# Shaping a minibinder for a bacterial cupin

The target is a cupin domain-containing protein from Gammaproteobacteria. Its binding site spans several largely hydrophobic strands and neighbouring loops, where nonpolar side chains mix with arginine and lysine.

Target sequence: MQLPGFLVTKMRSYADQVCRGVPAKIIGTDYLTRWYVIPRNRLFNVYLHHVVGNDPDENLHDHPWLFNISVVLRGEIFEEMTARSRILRSGSFTSRLGRSPHRLLLRSDDSLTLFITGPKVRRWGFYTDKGWVDSKDYLHPEGDGRGVREDFKTSTNS

Starting minibinder, 69 residues: MTRRERVAQLARQLLGDDDFDEYDANDGPDDDDYPPVPSNATPLDAALAASSDALLDIYIAFLEFQAAQ

Modelled complex:
């Protein structure tokens, strides 16, 4: 799905203003910076993401929200899903149920995306050769929030 | 059927009953801080109770769209 160009231009201009503020969270190393566009709440949230690297895990993951919506404001992203893949570019928007597995790979130098979530309603995790693994069992509790527990590390990657 | 009941019905249909086990929404190593959930409610129930009819209608419209995919 594509948004009209004038709307994307307005949303990007607003997003650039938000990015000049202090980020709410920095996730991983050379990966993802997050701002809260509105105060965090239980009903829905609006995050702005500045993405400078690929999702670091080869395994697909899902999300803890009832649903989520991505709007690409700048850049190009390859989205890998269970049975298909797609290219998201400026003006693209897509929606997902929280349980939908995916992984994002950057196809440009960076991307700027608006990420809209419903309420947090479930555990989220990773789809491994051992099946679905809860994020708290998959990820190391310490570090930058993207460290992978030893049982799930591969011999050749980060 | 109330709006809250309709949202809960659609969520269970689309995500499965197993996904709505009672748990602390802030439980997890990489979770963002959320306002606390009352101890006698699931995170979904708490969100639905706090939602206006207009917001519930938006949830219903989105979930019905997803169900038609």
């Amino acid at each position: 799905m594509q948004l009209p160009g004038f709307l994307v231009t307005k949303m990007r201009s607003y997003a650039d203003q938000v990015c000049r503020g202090v980020p709410a969270k920095i996730i991983g190393t050379d990966y993802l910076t997050r701002w809260y566009v509105i105060p965090r709440n239980r009903l829905f949230n609006v995050y702005l993401h500045h993405v400078v690297g690929n999702d670091p895990d080869e395994n697909l993951h899902d999300h803890p929200w009832l649903f989520n919506i991505s709007v690409v404001l700048r850049g190009e992203i390859f989205e890998e899903m269970t049975a298909r893949s797609r290219i998201l570019r400026s003006g693209s928007f897509t929606s997902r149920l929280g349980r939908s597995p995916h992984r994002l790979l950057l196809r440009s130098d960076d991307s700027l995306t608006l990420f809209i979530t419903g309420p947090k309603v479930r555990r989220w995790g990773f789809y491994t050769d051992k099946g679905w693994v809860d994020s708290k069992d998959y990820l190391h509790p310490e570090g930058d929030g993207r460290g992978v527990r030893e049982d799930f590390k591969t011999s050749t990657n980060s | 059927m109330t709006r809250r009941e309709r949202v809960a019905q659609l969520a269970r249909q689309l995500l499965g009953d197993d996904d709505f086990d009672e748990y602390d929404a802030n439980d997890g190593p990489d979770d963002d801080d959320y306002p606390p959930v009352p101890s006698n409610a699931t995170p979904l129930d708490a969100a639905l109770a706090a939602s206006s009819d207009a917001l519930l209608d938006i949830y219903i419209a989105f979930l019905e769209f997803q169900a038609a995919q």

All structures and outcomes here come from computation, not measurement. Each variant is built on, and compared with, the best design so far, called the working design. Swaps always refer to the binder.

## 1. Leu14→Val, Tyr34→Gln, Leu63→Phe

This variant's engagement with the target likely fades, so the starting design stays. Originally, binder Leu14 rests on target Leu97, binder Leu63 on target Leu66, and binder Tyr34 against target Arg40 and Lys120. The variant cannot be placed reliably, so there are no new contacts to show which swap is responsible.

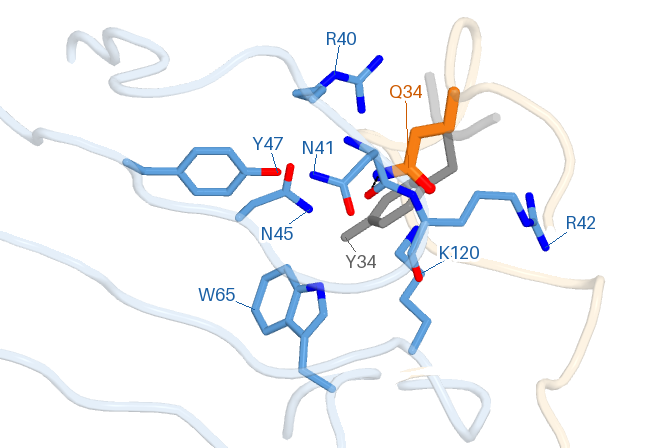
Tyr34→Gln near target Arg40 and Lys120, with the old side chain gray, the new one orange and target residues blue. Here and below, any dashes link polar atoms that lie close in one sampled model; some don't hold up in repeat predictions, and the text doesn't count them.

## 2. Asp32→Pro, Ile58→Val, Phe62→Leu

Introducing these swaps is predicted to raise binding, and all three enter the working design. In the binder's fourth helix, Leu62 keeps the contacts with target Phe67 and Ile69 but lets go of Ser95. Binder Pro32 gives up a salt bridge to target Lys25, while position 58 makes no lasting contact either way. Binder Leu15 also gains target Leu97, so a better overall fit may outweigh the lost charge pair.

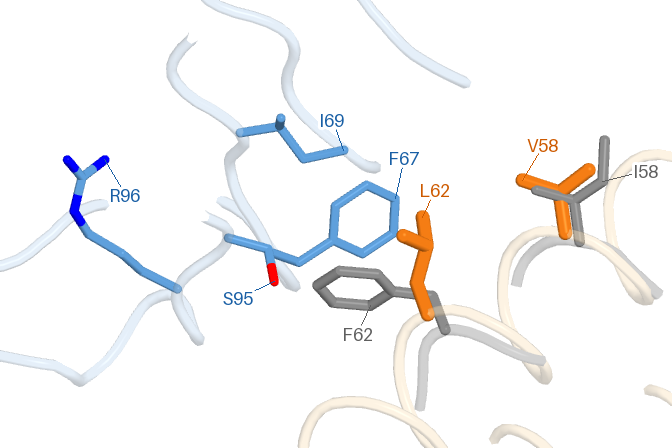
Phe62→Leu and Ile58→Val, with target Phe67, Ile69 and Ser95.

## 3. Asp19→His, Pro43→Glu, Ala47→Leu, Leu55→Phe

Per the model, this set probably enhances recognition of the target, and it is carried forward. The binder shifts, and its Phe55 adds target Ile38 and Asn41 to existing contacts with Leu43 and Phe44. Binder position 47 moves from target Pro119 to Arg42 and Leu43. Binder His19 loses the aspartate's salt bridge to target Arg122, but binder Glu43 forms one with target Arg42. Fuller coverage of the target's Arg42 loop plausibly explains the gain.

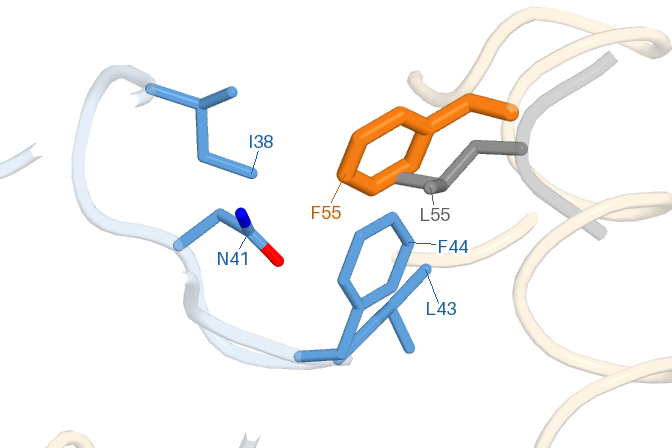
Leu55→Phe among target Ile38, Asn41, Leu43 and Phe44, with the old binder laid onto the new pose.

## 4. Asp27→Glu, Glu43→Gln, Phe55→Leu, Gln66→Trp

Predicted engagement falls sharply, and the variant is dropped. No dependable complex emerges, leaving only the old contacts as a guide. The swaps remove the charge paired with target Arg42 and the ring lying against target Phe44. They also put a bulky indole where binder Gln66 hydrogen-bonds to target Ser95. Any of these could be costly.

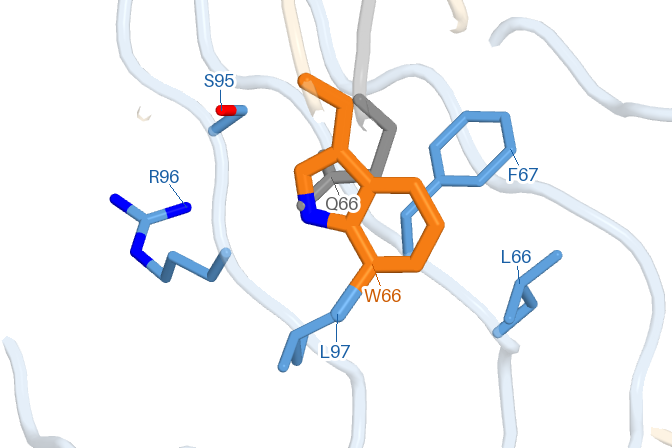
Gln66→Trp beside target Phe67, Ser95 and Leu97.

## 5. His19→Glu, Pro36→Ala, Pro38→Ala

These swaps are expected to lower binding greatly, so the working design stands. In it, binder His19 and Pro38 only graze the target, while the backbone of binder Pro36 hydrogen-bonds to target Arg42. The variant has no trustworthy placement, which such light contacts hardly explain. Losing two prolines may leave the binder's long loop too flexible.

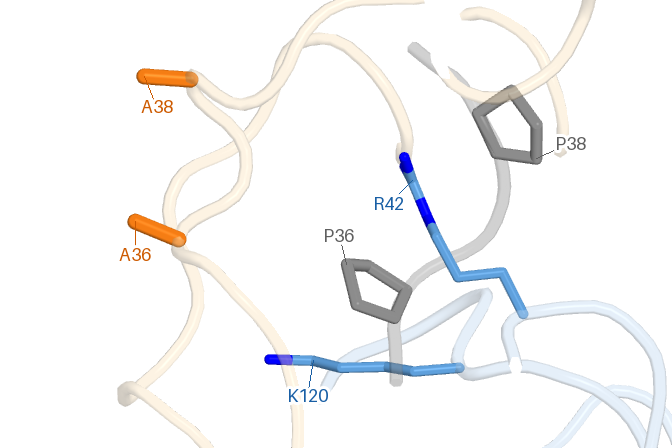
Pro36→Ala and Pro38→Ala, overlaid on the earlier pose with target Arg42 and Lys120.

## 6. Asp27→Glu, Tyr34→Arg, Phe65→Ala

The model suggests severely impaired recognition, and nothing is kept. In the working design, binder Tyr34 lies against target Pro64, Trp65 and Lys120, and binder Phe65 covers target Ile69, Phe93 and Ser95. The variant's position is unresolved, but it removes both rings and adds a positive charge that target Lys120 could repel.

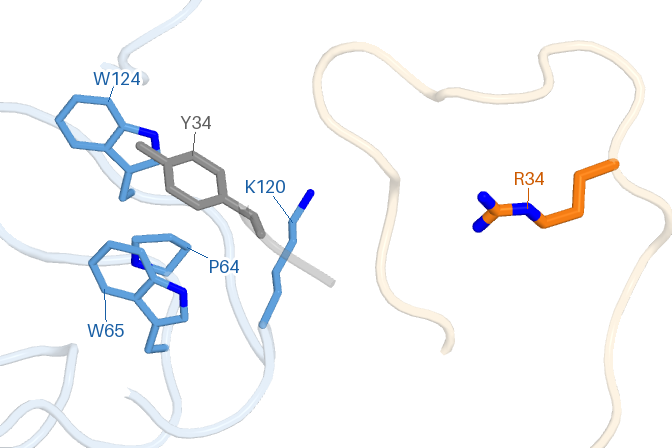
Tyr34→Arg, overlaid on the earlier pose with target Pro64, Trp65 and Lys120.

## 7. Leu14→Trp, Asp33→Val, Tyr59→Ile

This variant's engagement likely fades steeply, and it is set aside. Binder Asp33 normally forms salt bridges with target Lys25 and Arg34 and a hydrogen bond with target Tyr36, none of which a valine side chain can supply. The other swaps reshape the binder's packing against target Leu66 and Leu97, and against Leu43, Phe44 and Pro119. Without a credible new complex, these effects cannot be separated.

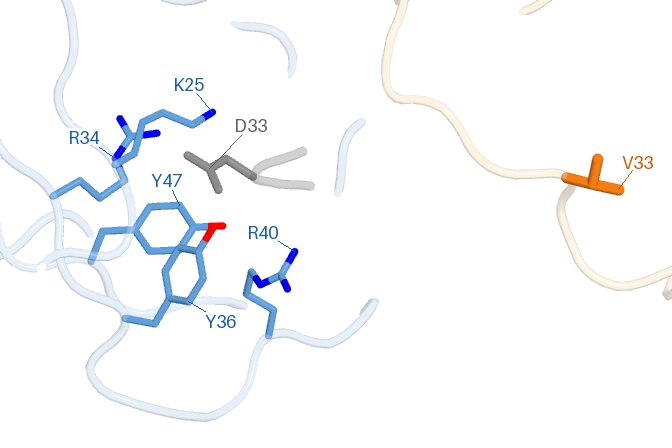
Asp33→Val, overlaid on the earlier pose with target Lys25, Arg34 and Tyr36.

## 8. Tyr34→Glu, Val58→Ile, Tyr59→Leu

Introducing this trio is predicted to weaken binding drastically, so it is discarded. The model cannot settle on a binding mode. Binder Val58 touches target Phe44, and isoleucine merely restores the starting residue, making the two lost tyrosines the likelier cause. Glutamate might pair with target Lys120, but it offers no broad ring for packing.

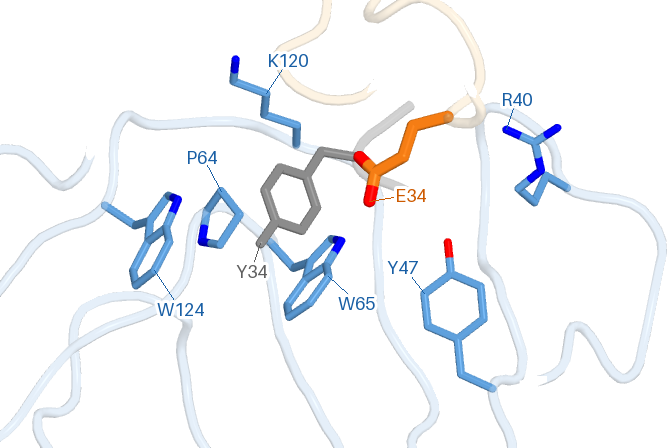
Tyr34→Glu, overlaid on the earlier pose with target Pro64, Trp65 and Lys120.

## 9. Leu47→Ala

Per the model, this single swap probably impairs recognition, so leucine stays. Alanine still reaches target Arg42 and Leu43 from the binder's third helix, but presumably buries less surface. Contacts elsewhere rearrange: binder Asp18 gains a salt bridge to target Arg99, while binder Pro35 loses target Arg42 and Lys120. The reversal isolates Leu47 as a useful part of variant 3.

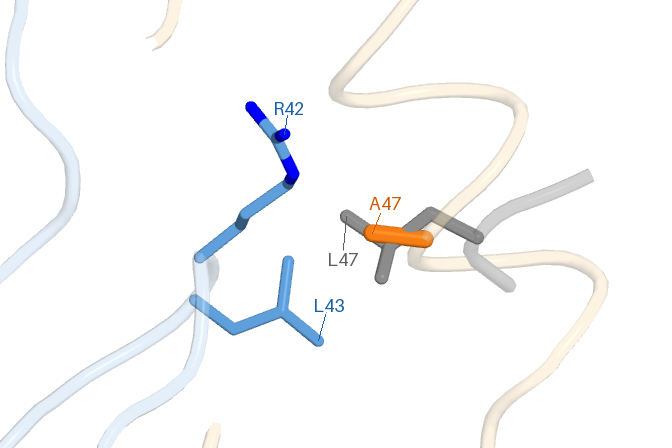
Leu47→Ala against target Arg42 and Leu43.

## 10. Asp27→Phe, Pro29→Ala, Ser51→Arg, Phe65→Ile

Modelled engagement intensifies, and this becomes the working design. The binder repositions, with Phe27 trading the aspartate's salt bridge to target Arg123 for packing along target Lys120 through Arg123. Basic side chains have long nonpolar stems that can support a ring. Binder Arg51 sits more fully on target Leu43 than serine did, binder Ile65 retains only target Phe93, and position 29 stays clear. No single swap can claim the gain.

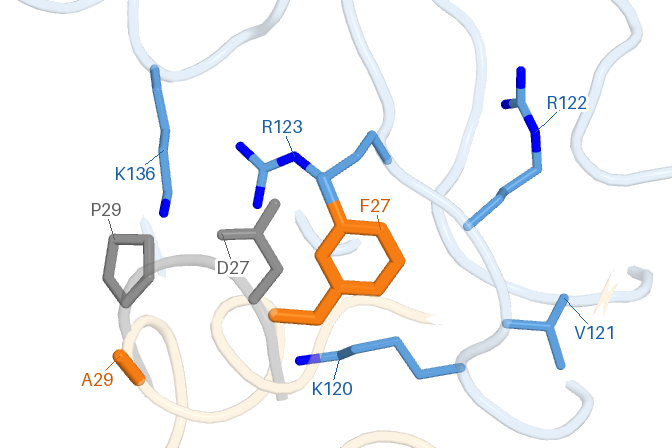
Asp27→Phe and Pro29→Ala, with target Lys120, Val121, Arg122 and Arg123.

## 11. Glu43→Trp, Arg51→Ala, Val58→Met, Ile65→Tyr

These swaps are expected to cut binding heavily, and none survives. Alanine removes most of the side chain resting on target Leu43, while larger groups replace those facing target Arg42, Phe44 and Phe93. Crowding is possible, but the variant's placement is too uncertain to tell, and binder position 65 has already accommodated a ring.

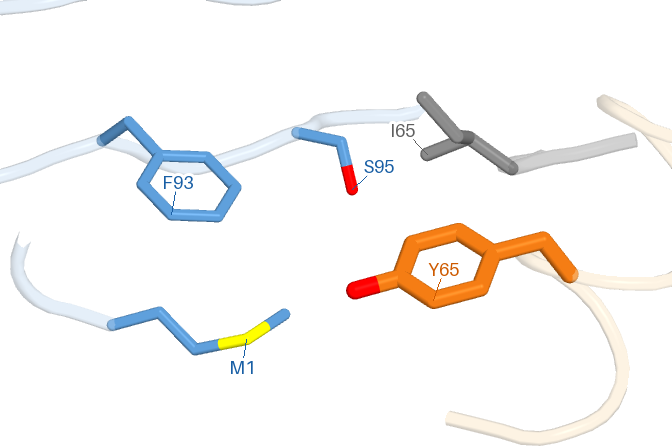
Ile65→Tyr near target Phe93 and Ser95.

## 12. Asp30→Val, Leu48→Tyr, Val58→Arg

The model points to much poorer recognition, leaving the working design unchanged. Binder Leu48 and Val58 normally meet target Leu43 and Phe44, respectively, while binder Asp30 only brushes the target. No convincing complex is found. Forcing arginine's charge against a phenylalanine in this nonpolar patch is one plausible cost, and tyrosine's bulk is another.

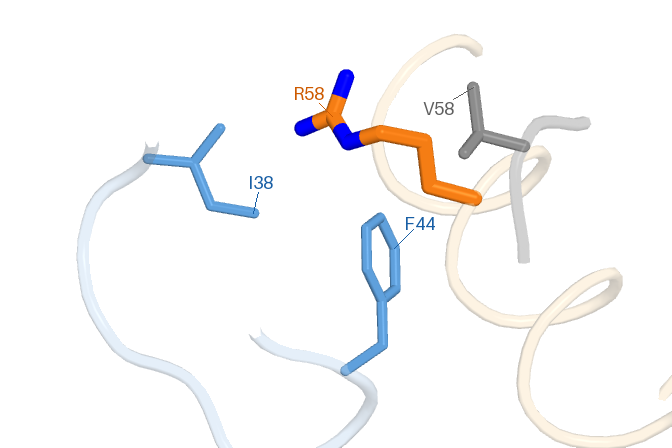
Val58→Arg, overlaid on the earlier pose with target Ile38 and Phe44.

## 13. Pro36→Ile, Leu62→Lys, Ile65→Thr

Engagement likely drops a long way, and the variant is rejected. Binder Leu62 now nestles among target Phe44, Phe67 and Ile116, where lysine would probably bury an unpaired charge. Threonine adds polarity opposite target Phe93, and isoleucine replaces a proline whose backbone bonds to target Arg42. The variant has no reliable geometry to confirm these suspicions.

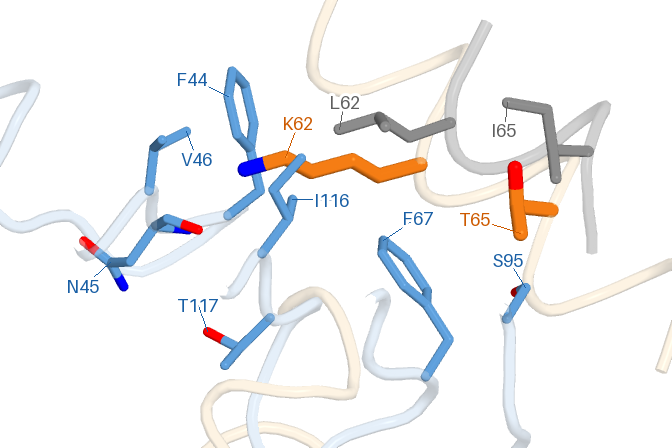
Leu62→Lys and Ile65→Thr, overlaid on the earlier pose with target Phe44, Phe67 and Ile116.

## 14. Phe27→Trp, Leu47→Ile, Ile65→Gln, Gln69→Asn

Introducing these four is predicted to lower binding, so they are left behind. The binder shifts, and its positions 65 and 69 lose hold of target Phe93 and Ser95. Binder Trp27 misses target Arg123, while binder position 47 moves from target Arg42 and Leu43 to Asn41 and Phe44. New contacts from the binder's first two helices apparently fail to compensate.

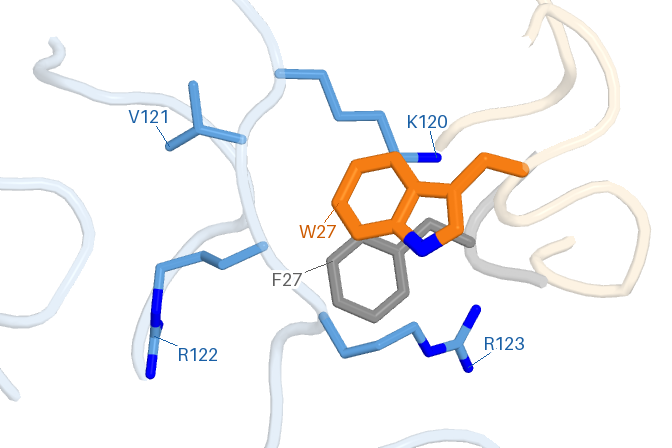
Phe27→Trp alongside target Lys120, Val121, Arg122 and Arg123.

## 15. Ala11→Leu

Per the model, this swap probably enhances recognition, and it joins the working design. Alanine in the binder's first helix makes no stable contact, whereas leucine just reaches target Leu66 and Pro119. Binder Tyr59 also regains a hydrogen bond to the backbone of target Leu43. With so little direct contact, leucine may help mainly by settling its neighbours.

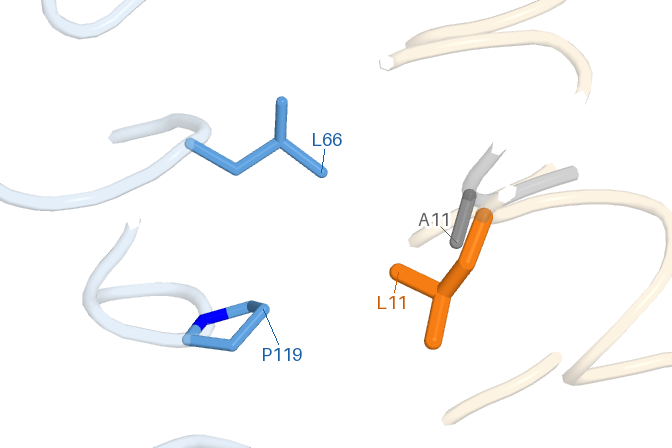
Ala11→Leu near target Leu66 and Pro119.

## 16. Ala8→Val, Pro35→Asp, Pro36→Asp

Predicted engagement intensifies greatly, and all three swaps are kept. Binder position 36 exchanges its backbone hydrogen bond to target Arg42 for a salt bridge with target Arg40. Binder Asp35 gives up proline's contact with target Arg42, and position 8 remains off the interface. Binder Phe27 moves onto target Arg42, and binder His19 hydrogen-bonds to the backbone of target Val121. Pro36 is therefore replaceable, despite variants 5 and 13. Acidic residues probably suit this basic loop, though no swap is tested alone.

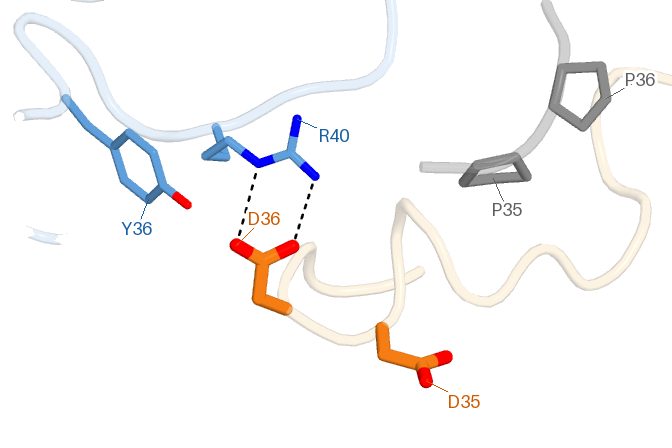
Pro36→Asp and Pro35→Asp with target Tyr36 and Arg40, the old binder laid onto the new pose.

## What this target wants from a binder

Variant 16 is the best overall, with a confidently modelled interface and predicted binding far better than the start.

Final sequence: MTRRERVVQLLRQLLGDDHFDEYDANFGADDPDYDDVPSNATELDALLAARSDAFLDVYIALLEIQAAQ

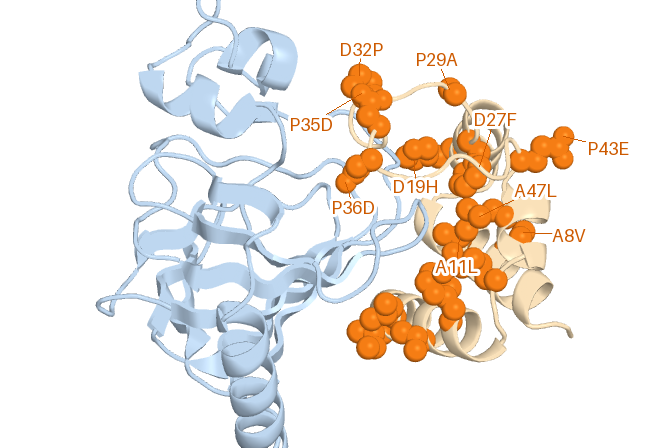
The final complex, with the target pale blue, the binder pale orange and side chains that differ from the start as orange spheres.

The predictions favor a hydrophobic centre. Binder Leu47, Leu48, Phe55, Val58 and Tyr59 together cover target Leu43 and Phe44. Binder Leu62 and Ile65 extend that surface over target Phe67, Ile116 and Phe93, with binder Gln66 hydrogen-bonding to target Ser95. Binder Leu14, Leu15, His19 and Tyr23 cover target Leu66, Pro119 and Val121. Rings appear to suit binder positions 55 and 59, and modest aliphatic groups suit 58, 62 and 65. Only the leucines at 11 and 47 are supported by single swaps.

Around target Arg40, Arg42 and Lys120, the predictions favor acids mixed with aromatics: binder Asp31, Asp33 and Asp36 for salt bridges, and Phe27 and Tyr34 for packing. They argue against shrinking binder Leu47 and, on the weaker evidence of combined swaps, against replacing Tyr34 or Tyr59, putting positive charge at 58 or 62, or making position 65 polar.